# Fitting a nanobody to a helix and strand of CheX

The target was the chemotaxis protein CheX from Brevundimonas, or possibly one domain of it. Its binding site combined the exposed face of a helix, a neighboring strand and the loop connecting them.

Target sequence: MSVELRLGSVLDIHAAEPLRVQLLALRGQSVVVDGSGVERLGGLCLQVLMSAQKTWASDGHSLVIEGVSRDFADQWNAFGAAGLAHPQGEAA

Starting nanobody (VHH): EVQVVESGGGLVQPGGSLRLSCAASGFSLSNPKIIVGWYRQAPGNQHERVAIIANGGISAYPDSVKGRFTISRDNAKNTGYLQMNSLKSEDTAVYYCATIYVTRSGSEPTYWGQGTQVTVSS

The two are predicted to dock like this:
């Protein structure tokens, strides 16, 4: 069973706890994260999402992030050195 | 007294829209650990969670309603909302608002409303 999670536009330090809480509420389900509305991505929220991706994989479920901007994808890849497959903000 | 109360249900034709409200009292929706959720139950079925929203506008939907339903909240009014568009007969159910506390072991509704009937019929 799959659920769509829609991220807010400003994922700053204040959004980290609500994001973590929302992800925990979806634990046990495969999730498609819609990142298309994100205008600003802070490092703490980035870490929350990366941690969630590892947790979902450990649970045997998928967590896939889609629709992200190139800037979002570049931040993700630069932080981790090992990539989020660009969900392909192909040619913006 | 702590409670949530739903309103806004009714009879509507396929393709129509309804907006449900969830008024909370006795506690604050501004608490970052509280999620507002909407559930529905048709006769003979289990409850289905159709939308949840955390503070900061982070929302989630199952495939059955994504693109058609939008959950929102107004912390100043201590109220959650469910906008239901492009309604189908299979959306007919009693809709319940609930608040959800999230723990390490899972999430369960803490306060559960009495429900509001939504009927989609041609």
């Amino acid at each position: 069973m799959s659920v769509e999670l829609r991220l807010g536009s400003v994922l700053d330090i204040h959004a980290a706890e609500p994001l973590r809480v929302q992800l925990l509420a979806l634990r046990g389900q495969s999730v498609v994260v819609d990142g298309s509305g994100v205008e600003r991505l802070g490092g703490l929220c980035l870490q929350v999402l990366m941690s969630a991706q590892k947790t979902w994989a450990s649970d045997g479920h998928s967590l896939v992030i889609e629709g992200v901007s190139r800037d979002f994808a570049d931040q993700w890849n630069a932080f981790g050195a090992a990539g989020l497959a660009h969900p392909q903000g192909e040619a913006a | 007294e702590v409670q949530v109360v739903e309103s806004g249900g009714g009879l509507v034709q396929p393709g129509g829209s309804l907006r449900l409200s969830c008024a909370a009292s006795g506690f604050s929706l501004s608490n970052p650990k509280i999620i507002v959720g909407w559930y529905r139950q048709a006769p003979g079925n289990q409850h289905e969670r159709v939308a949840i929203i955390a503070n900061g506008g982070i929302s989630a939907y199952p495939d059955s309603v994504k693109g058609r339903f939008t959950i929102s909240r107004d912390n100043a009014k201590n109220t959650g909302y469910l906008q239901m568009n492009s309604l189908k007969s299979e959306d007919t159910a009693v809709y319940y608002c609930a608040t959800i506390y999230v723990t390490r072991s899972g999430s369960e509704p803490t306060y559960w409303g009495q429900g509001t009937q939504v009927t989609v019929s041609s």

Numbering runs sequentially along each chain rather than following an antibody scheme. All structures and effects described here came from computation, and none was measured in an experiment. Each mutant was built on, and compared with, the best design so far, called the reference.

At the start, the binder's CDR2 made backbone hydrogen bonds with Glu4 and Arg6 of the target strand while resting against Pro18, Leu19, Gln22 and Leu26 of the helix. CDR1 and CDR3 met the same helix around target Val21.

## The helix face and the strand beside it

The first mutant was I35A+N55D+I58L. Binder Ile35 in CDR1 lay against target Val21 and Gln22, and Asn55 in CDR2 touched Pro18. Binder Ile58 sat among target Leu5, Pro18, Leu19 and Gln22, with its backbone hydrogen-bonded to Gln22. The combination was computed to be strongly unfavorable. No reliable binding arrangement emerged, so the contacts could not show which replacement was responsible.

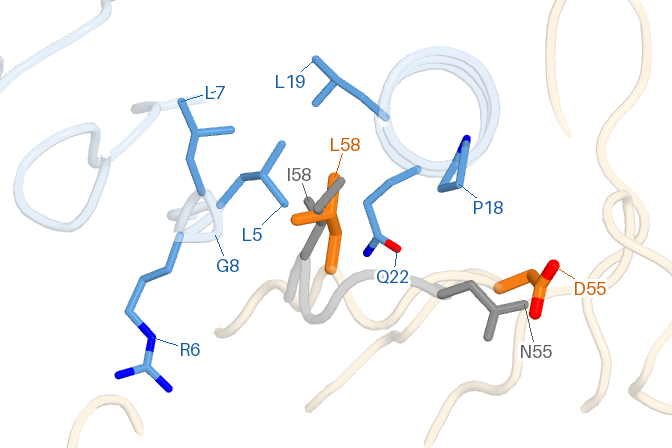
Binder replacements I58L and N55D near target Leu5, Pro18, Leu19 and Gln22, with old side chains gray, new ones orange and target residues blue. Only one of the repeated predictions is pictured each time, with dashes for its possible hydrogen bonds; the discussion ignores those that don't recur across predictions.

I35L+I58L exchanged the same two helix-facing isoleucines for leucine. This was also a much poorer predicted binder, with an uncertain placement on the target. Leucine matches isoleucine in size but branches one carbon farther from the backbone, so shape probably mattered at one or both positions.

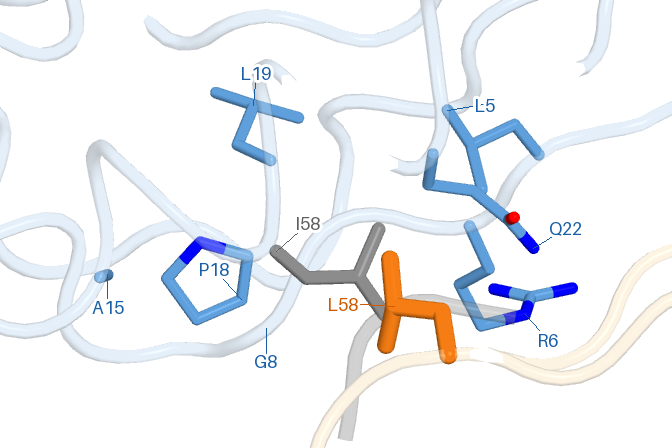
Binder replacement I58L among target Leu5, Pro18, Leu19 and Gln22.

In I52S+A60I+S107F, binder Ile52 had contacted target Gln22 and Leu26, Ala60 had rested on Leu5 and Leu26, and Ser107 in CDR3 had only grazed Ala25. A large predicted loss followed, without a dependable model of the complex. Removing one hydrophobic side chain beside target Leu26 while enlarging another may have spoiled the fit.

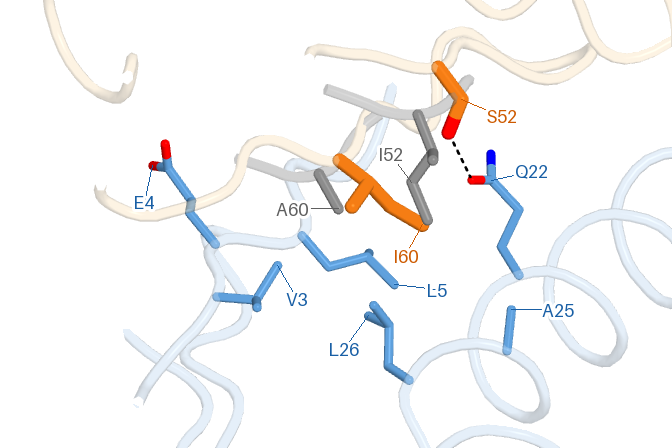
Binder replacements A60I and I52S beside target Leu5, Gln22 and Leu26.

A54L+Y61W enlarged two CDR2 residues. Ala54 sat against target Pro18 and Gln22, while Tyr61 leaned on target Arg6 and paired its backbone with that of Glu4. The mutant was computed to be highly unfavorable and could not be placed with confidence. One or both sites may have lacked room for the added bulk.

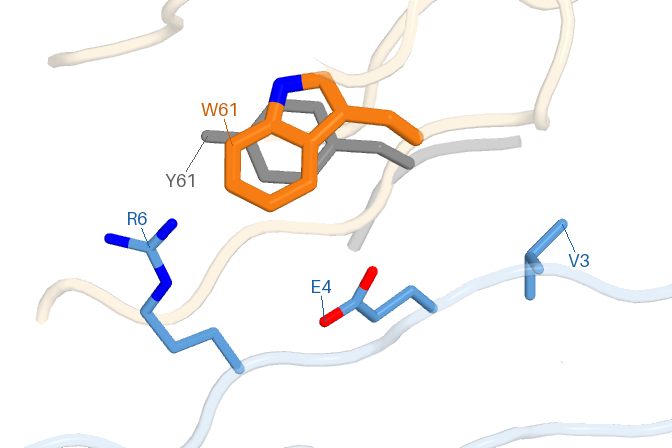
Binder replacement Y61W next to target Val3, Glu4 and Arg6.

I35H+N55F+S107I changed three binder residues along the helix: Ile35 over target Val21 and Gln22, Asn55 on Pro18, and Ser107 at the fringe near Ala25. It was a far poorer predicted binder, again with no trustworthy pose. A polar histidine ring could be a poor partner for valine, though that replacement was not tested alone.

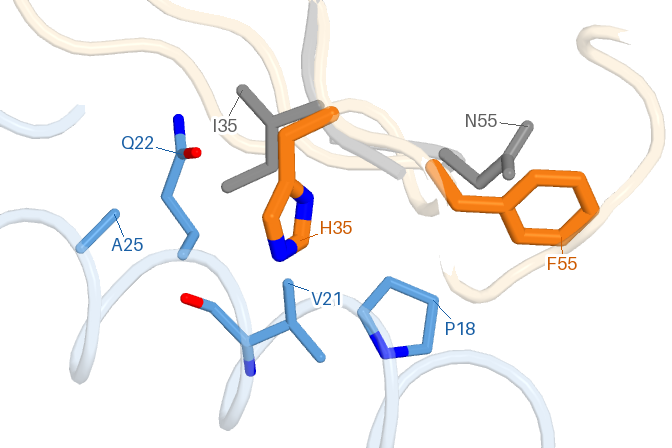
Binder replacements I35H and N55F, laid onto the reference pose, near target Pro18, Val21 and Gln22.

K33M+I35Y+N55Y put tyrosines at the positions facing target Val21, Gln22 and Pro18, and replaced binder Lys33, which had brushed target Glu17 and Val21. The predicted loss was large. The binding geometry was unresolved, leaving crowding by the two rings as only a possible explanation.

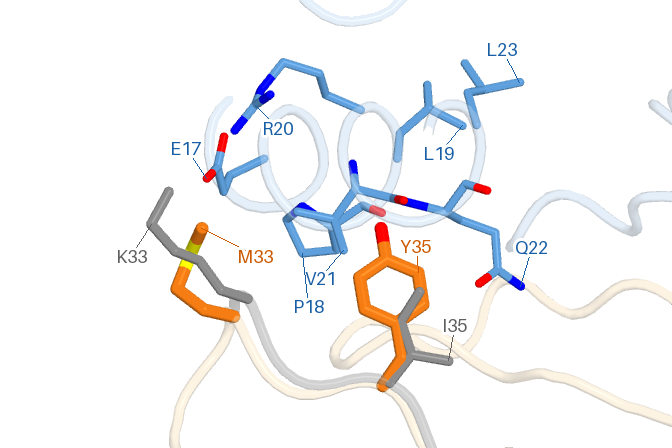
Binder replacements K33M and I35Y, laid onto the reference pose, beside target Glu17, Val21 and Gln22.

## The CDR2 turn and the start of the helix

Still working from the starting design, I35L+G57D+E108Q revisited binder Ile35 on target Val21 and Gln22. Binder Gly57 had only slight contact with target Arg6, and Glu108 in CDR3 had no steady partner. This mutant was computed to be favorable and became the reference.

Leu35 kept both helix contacts, Asp57 lightly approached target Arg6, Leu7 and Gly8, and Gln108 still had no consistent contact. Binder Ile52 stopped packing against target Gln22 and Leu26. These contacts did not readily explain the gain, although Asp57 may have benefited from the positive charge of Arg6. Since Leu35 was tolerated here, I58L became the likelier cause of the earlier I35L+I58L loss.

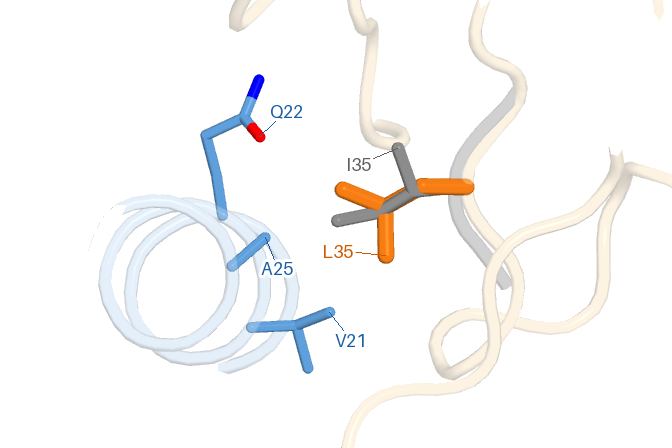
Binder replacement I35L facing target Val21, Gln22 and Ala25.

I58P altered only the binder isoleucine nestled among target Leu5, Pro18, Leu19 and Gln22. The result was a much poorer predicted binder. Proline retained the helix contacts and the backbone hydrogen bond but did not reach Leu5. Nearby, binder Asp57 settled against target Gly8, and binder Asn55 left Pro18. The short, rigid ring probably filled the hydrophobic space less well and shifted the turn.

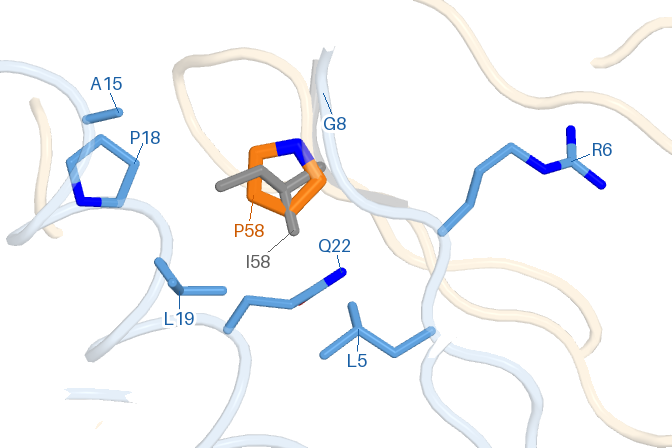
Binder replacement I58P with target Leu5, Pro18, Leu19 and Gln22.

G56Y added an aromatic side chain where binder Gly56 had scarcely reached target Gly8. It brought a predicted gain and was carried forward. Tyr56 lay against target His14, Ala15 and Pro18, while binder Ala54 lost contact with Gln22 and binder Ile58 with Leu5. Covering the start of the helix, beyond glycine's reach, apparently outweighed those losses.

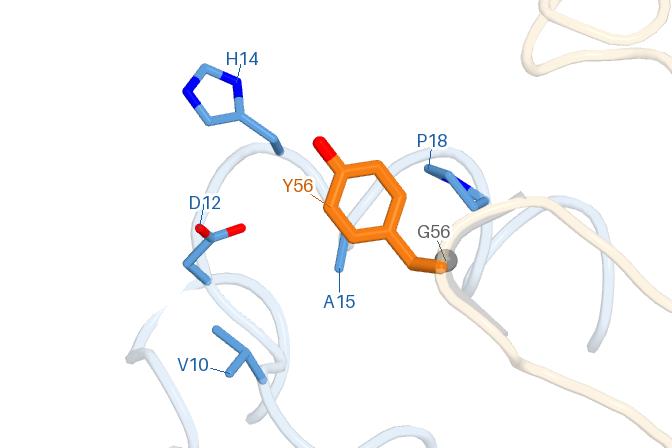
Binder replacement G56Y beside target His14, Ala15 and Pro18.

L35A+Y56G+S59T shortened binder Leu35 over target Val21 and Gln22, removed the new tyrosine, and added a methyl group to Ser59, whose backbone paired with target Arg6. It was computed to be very unfavorable, and no convincing complex formed in the model. Undoing G56Y probably contributed, perhaps along with thinner packing at position 35.

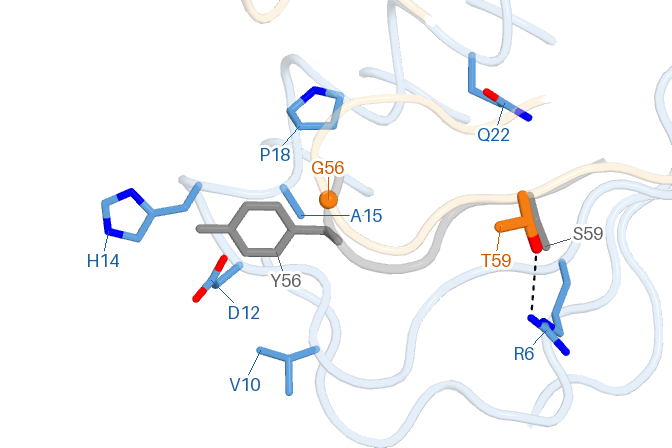
Binder replacements S59T and Y56G near target Arg6, His14, Ala15 and Pro18.

K33R+S107R introduced two arginines. Binder Lys33 had only skimmed target Glu17 and Val21, while Ser107 by now rested on target Ala25. The mutant was a better predicted binder and took over as the reference.

Arg33 packed against Glu17 and Val21 and formed a salt bridge with Glu17, despite the nearby positive charge of target Arg20. Arg107 found no steady contact, and binder Asp57 gained a backbone hydrogen bond with target Gly8. Arginine's reach and broad charged tip suit a glutamate partner, making Arg33 a plausible source of the gain, but the two replacements were never separated.

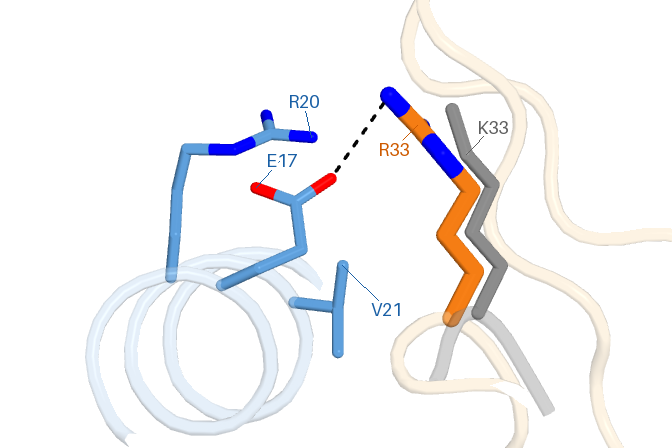
Binder replacement K33R with target Glu17, Arg20 and Val21.

## The central groove and its rim

L35T+A54Y+Y61W changed binder Leu35 on target Val21 and Gln22, Ala54 on Pro18, and Tyr61 alongside Glu4 and Arg6. It produced a large predicted loss and no well-defined pose. Like A54L+Y61W, it combined a bulkier position 54 with Trp61, so their effects remained entangled, now with a smaller, more polar residue at 35 as well.

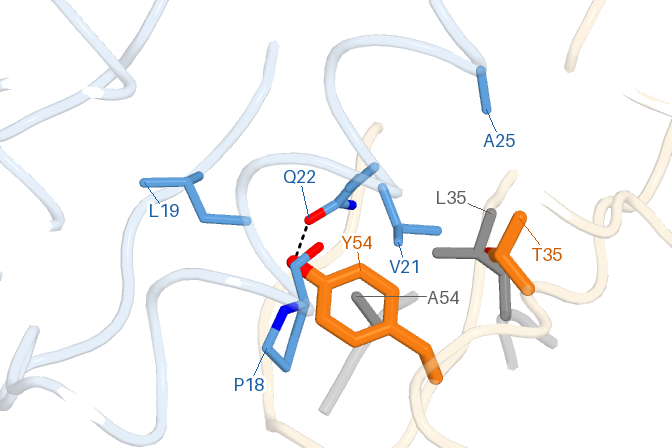
Binder replacements A54Y and L35T near target Pro18, Val21 and Gln22.

I53N+I58L+S59P lay entirely within CDR2. Binder Ile53 hardly met target Gln22, Ile58 now contacted target Leu11, Pro18, Leu19 and Gln22, and Ser59 paired with the backbone of Arg6. The set was computed to be strongly unfavorable.

Pro59 preserved the backbone bond and added packing on Arg6, while Leu58 traded packing on Leu11 and Gln22 for Leu7. Binder Tyr56 gained hydrogen bonds to target Val10 and Asp12, and Leu35 reached Ala25. However, binder Asn55, Tyr61 and Val102 lost their packing on target Pro18, Arg6 and Leu24, respectively. The new interactions seemingly could not offset disruption across the interface.

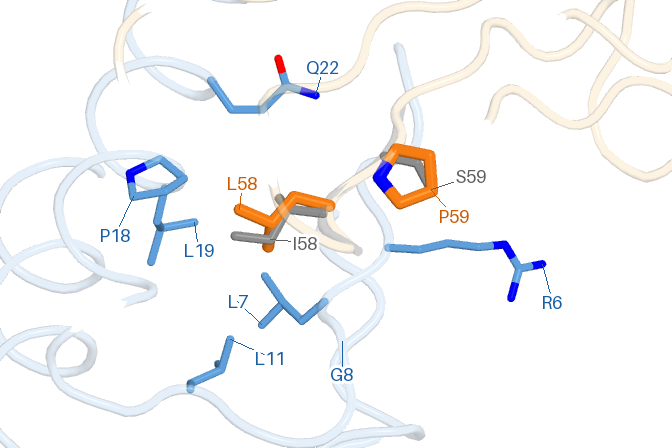
Binder replacements I58L and S59P among target Arg6, Leu7, Leu11, Leu19 and Gln22.

D57W+V102S replaced binder Asp57, backbone-bonded to target Gly8, and Val102 in CDR3, which covered target Val21 and Leu24. This was a far poorer predicted binder. Trp57 lost the hydrogen bond and made only glancing contact, and Ser102 kept Val21 but not Leu24, although binder Ile58 regained target Leu5. A looser hold on the loop and less hydrophobic cover on the helix could both have contributed.

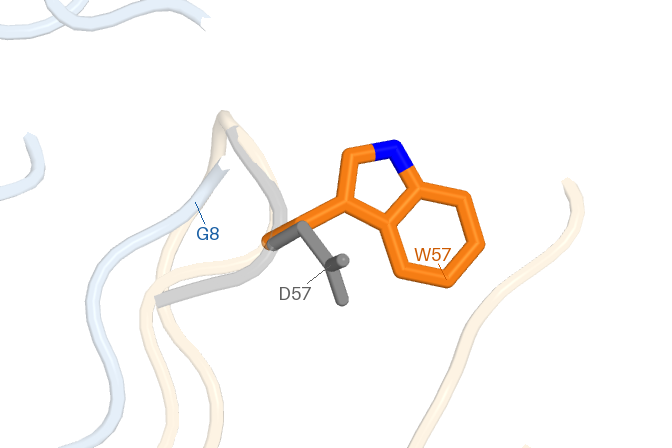
Binder replacement D57W next to target Gly8.

P32F+Y61E+V102L involved binder Pro32 on target Glu17 and Pro18, Tyr61 beside Glu4 and Arg6, and Val102 on Val21 and Leu24. The predicted loss was again large. Phe32 and Leu102 kept the same partners. Glu61 retained its backbone bond and formed a salt bridge with Arg6, but also brought its negative charge close to Glu4, and the bond from binder Asp57 to target Gly8 disappeared. Repulsion and lost aromatic packing may have cost more than the salt bridge returned.

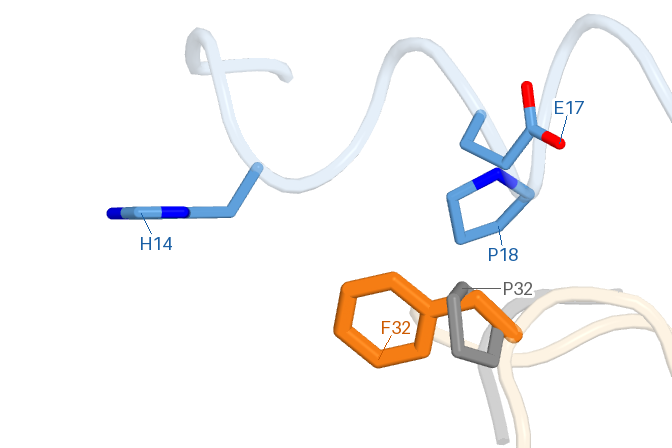
Binder replacement P32F near target His14, Glu17 and Pro18.

I58Q+Y61K+Q108L changed the central Ile58, the strand-facing Tyr61, and binder Gln108, which in this reference touched target Ala25 and hydrogen-bonded to the backbone of Leu24. It was computed to be highly unfavorable, and its position on the target was unreliable. Each replacement had a possible cost: glutamine is polar for a hydrophobic groove, lysine could repel target Arg6, and a leucine side chain cannot hydrogen-bond.

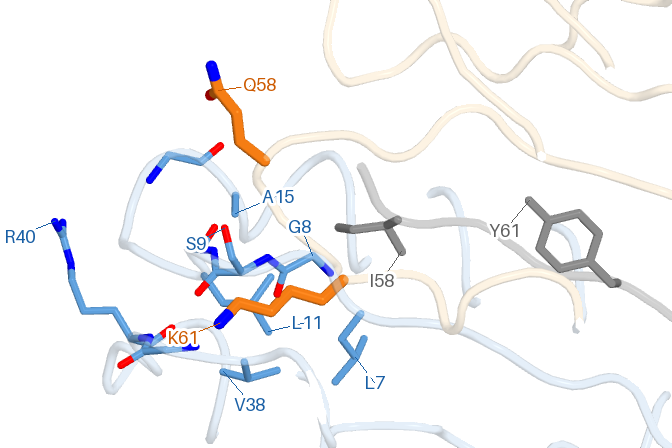
Binder replacements I58Q and Y61K, laid onto the reference pose, with target residues including Leu7, Gly8, Leu11 and His14.

N55L+Y56F+I58L altered binder Asn55 on target Pro18, Tyr56 on His14 and Ala15, and Ile58 among Leu11, Pro18, Leu19 and Gln22. It was a poorer predicted binder, though by less than the other losses. Leu55 kept Pro18, and Phe56 covered His14, Ala15 and Pro18. Leu58 again exchanged packing on Leu11 and Gln22 for Leu7, and binder Asp57 lost its bond to target Gly8. The repeated shift suggested that leucine fitted this groove less well than isoleucine.

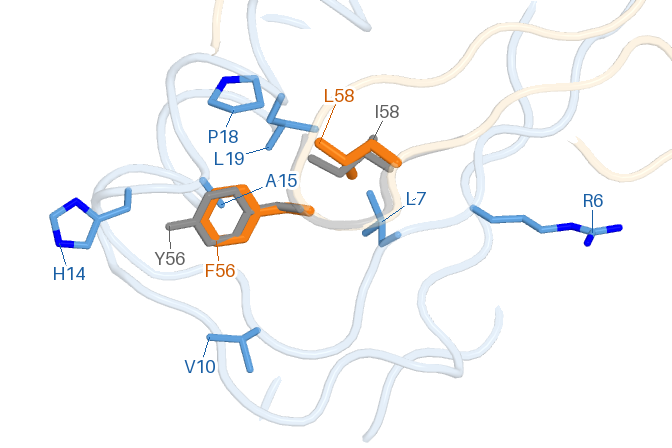
Binder replacements I58L and Y56F near target Leu7, His14, Ala15, Pro18 and Leu19.

## The interface as a whole

The best design was the reference established by K33R+S107R. It carried K33R+I35L+G56Y+G57D+S107R+E108Q and was a much better predicted binder than the starting nanobody, with a confidently modelled interface.

Final nanobody: EVQVVESGGGLVQPGGSLRLSCAASGFSLSNPRILVGWYRQAPGNQHERVAIIANYDISAYPDSVKGRFTISRDNAKNTGYLQMNSLKSEDTAVYYCATIYVTRSGRQPTYWGQGTQVTVSS

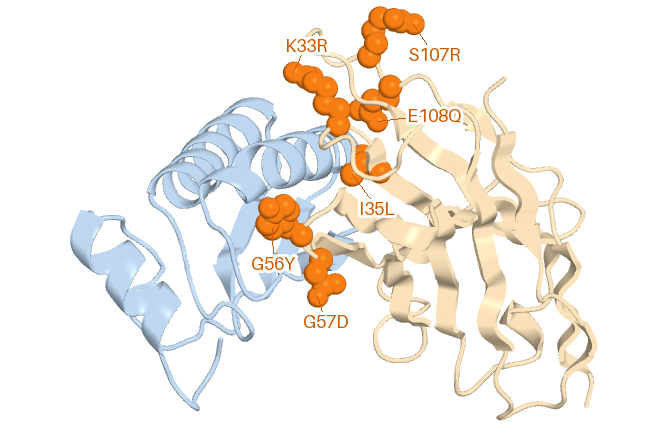
The whole final complex, with the target pale blue, the binder pale orange and side chains that differ from the start as orange spheres.

The predictions favored a binder whose CDR2 held both strand and helix. The backbones of binder positions 57, 59 and 61 bonded to target Gly8, Arg6 and Glu4, while Ile58 filled the hydrophobic groove by Pro18 and Leu19. Tyrosine at 56, covering target His14 and Ala15, was the only gain traced to a single replacement.

Along the helix, the favored designs had aliphatic side chains at binder positions 35 and 102 around target Val21, and the best added an arginine at 33 to pair with Glu17. They kept small alanines at 54 and 60 and a tyrosine at 61 against target Arg6.

The predictions argued most consistently against replacing Ile58, even with leucine, although only proline was tested alone. With less certainty, because the replacements came in combinations, they also disfavored bulk at 54 or 60, small, polar or aromatic residues at 35, and changes to Asn55, Ser59, Tyr61 or Val102. Overall, they favored adding contacts at the rim while preserving the central packing and the backbone pairing.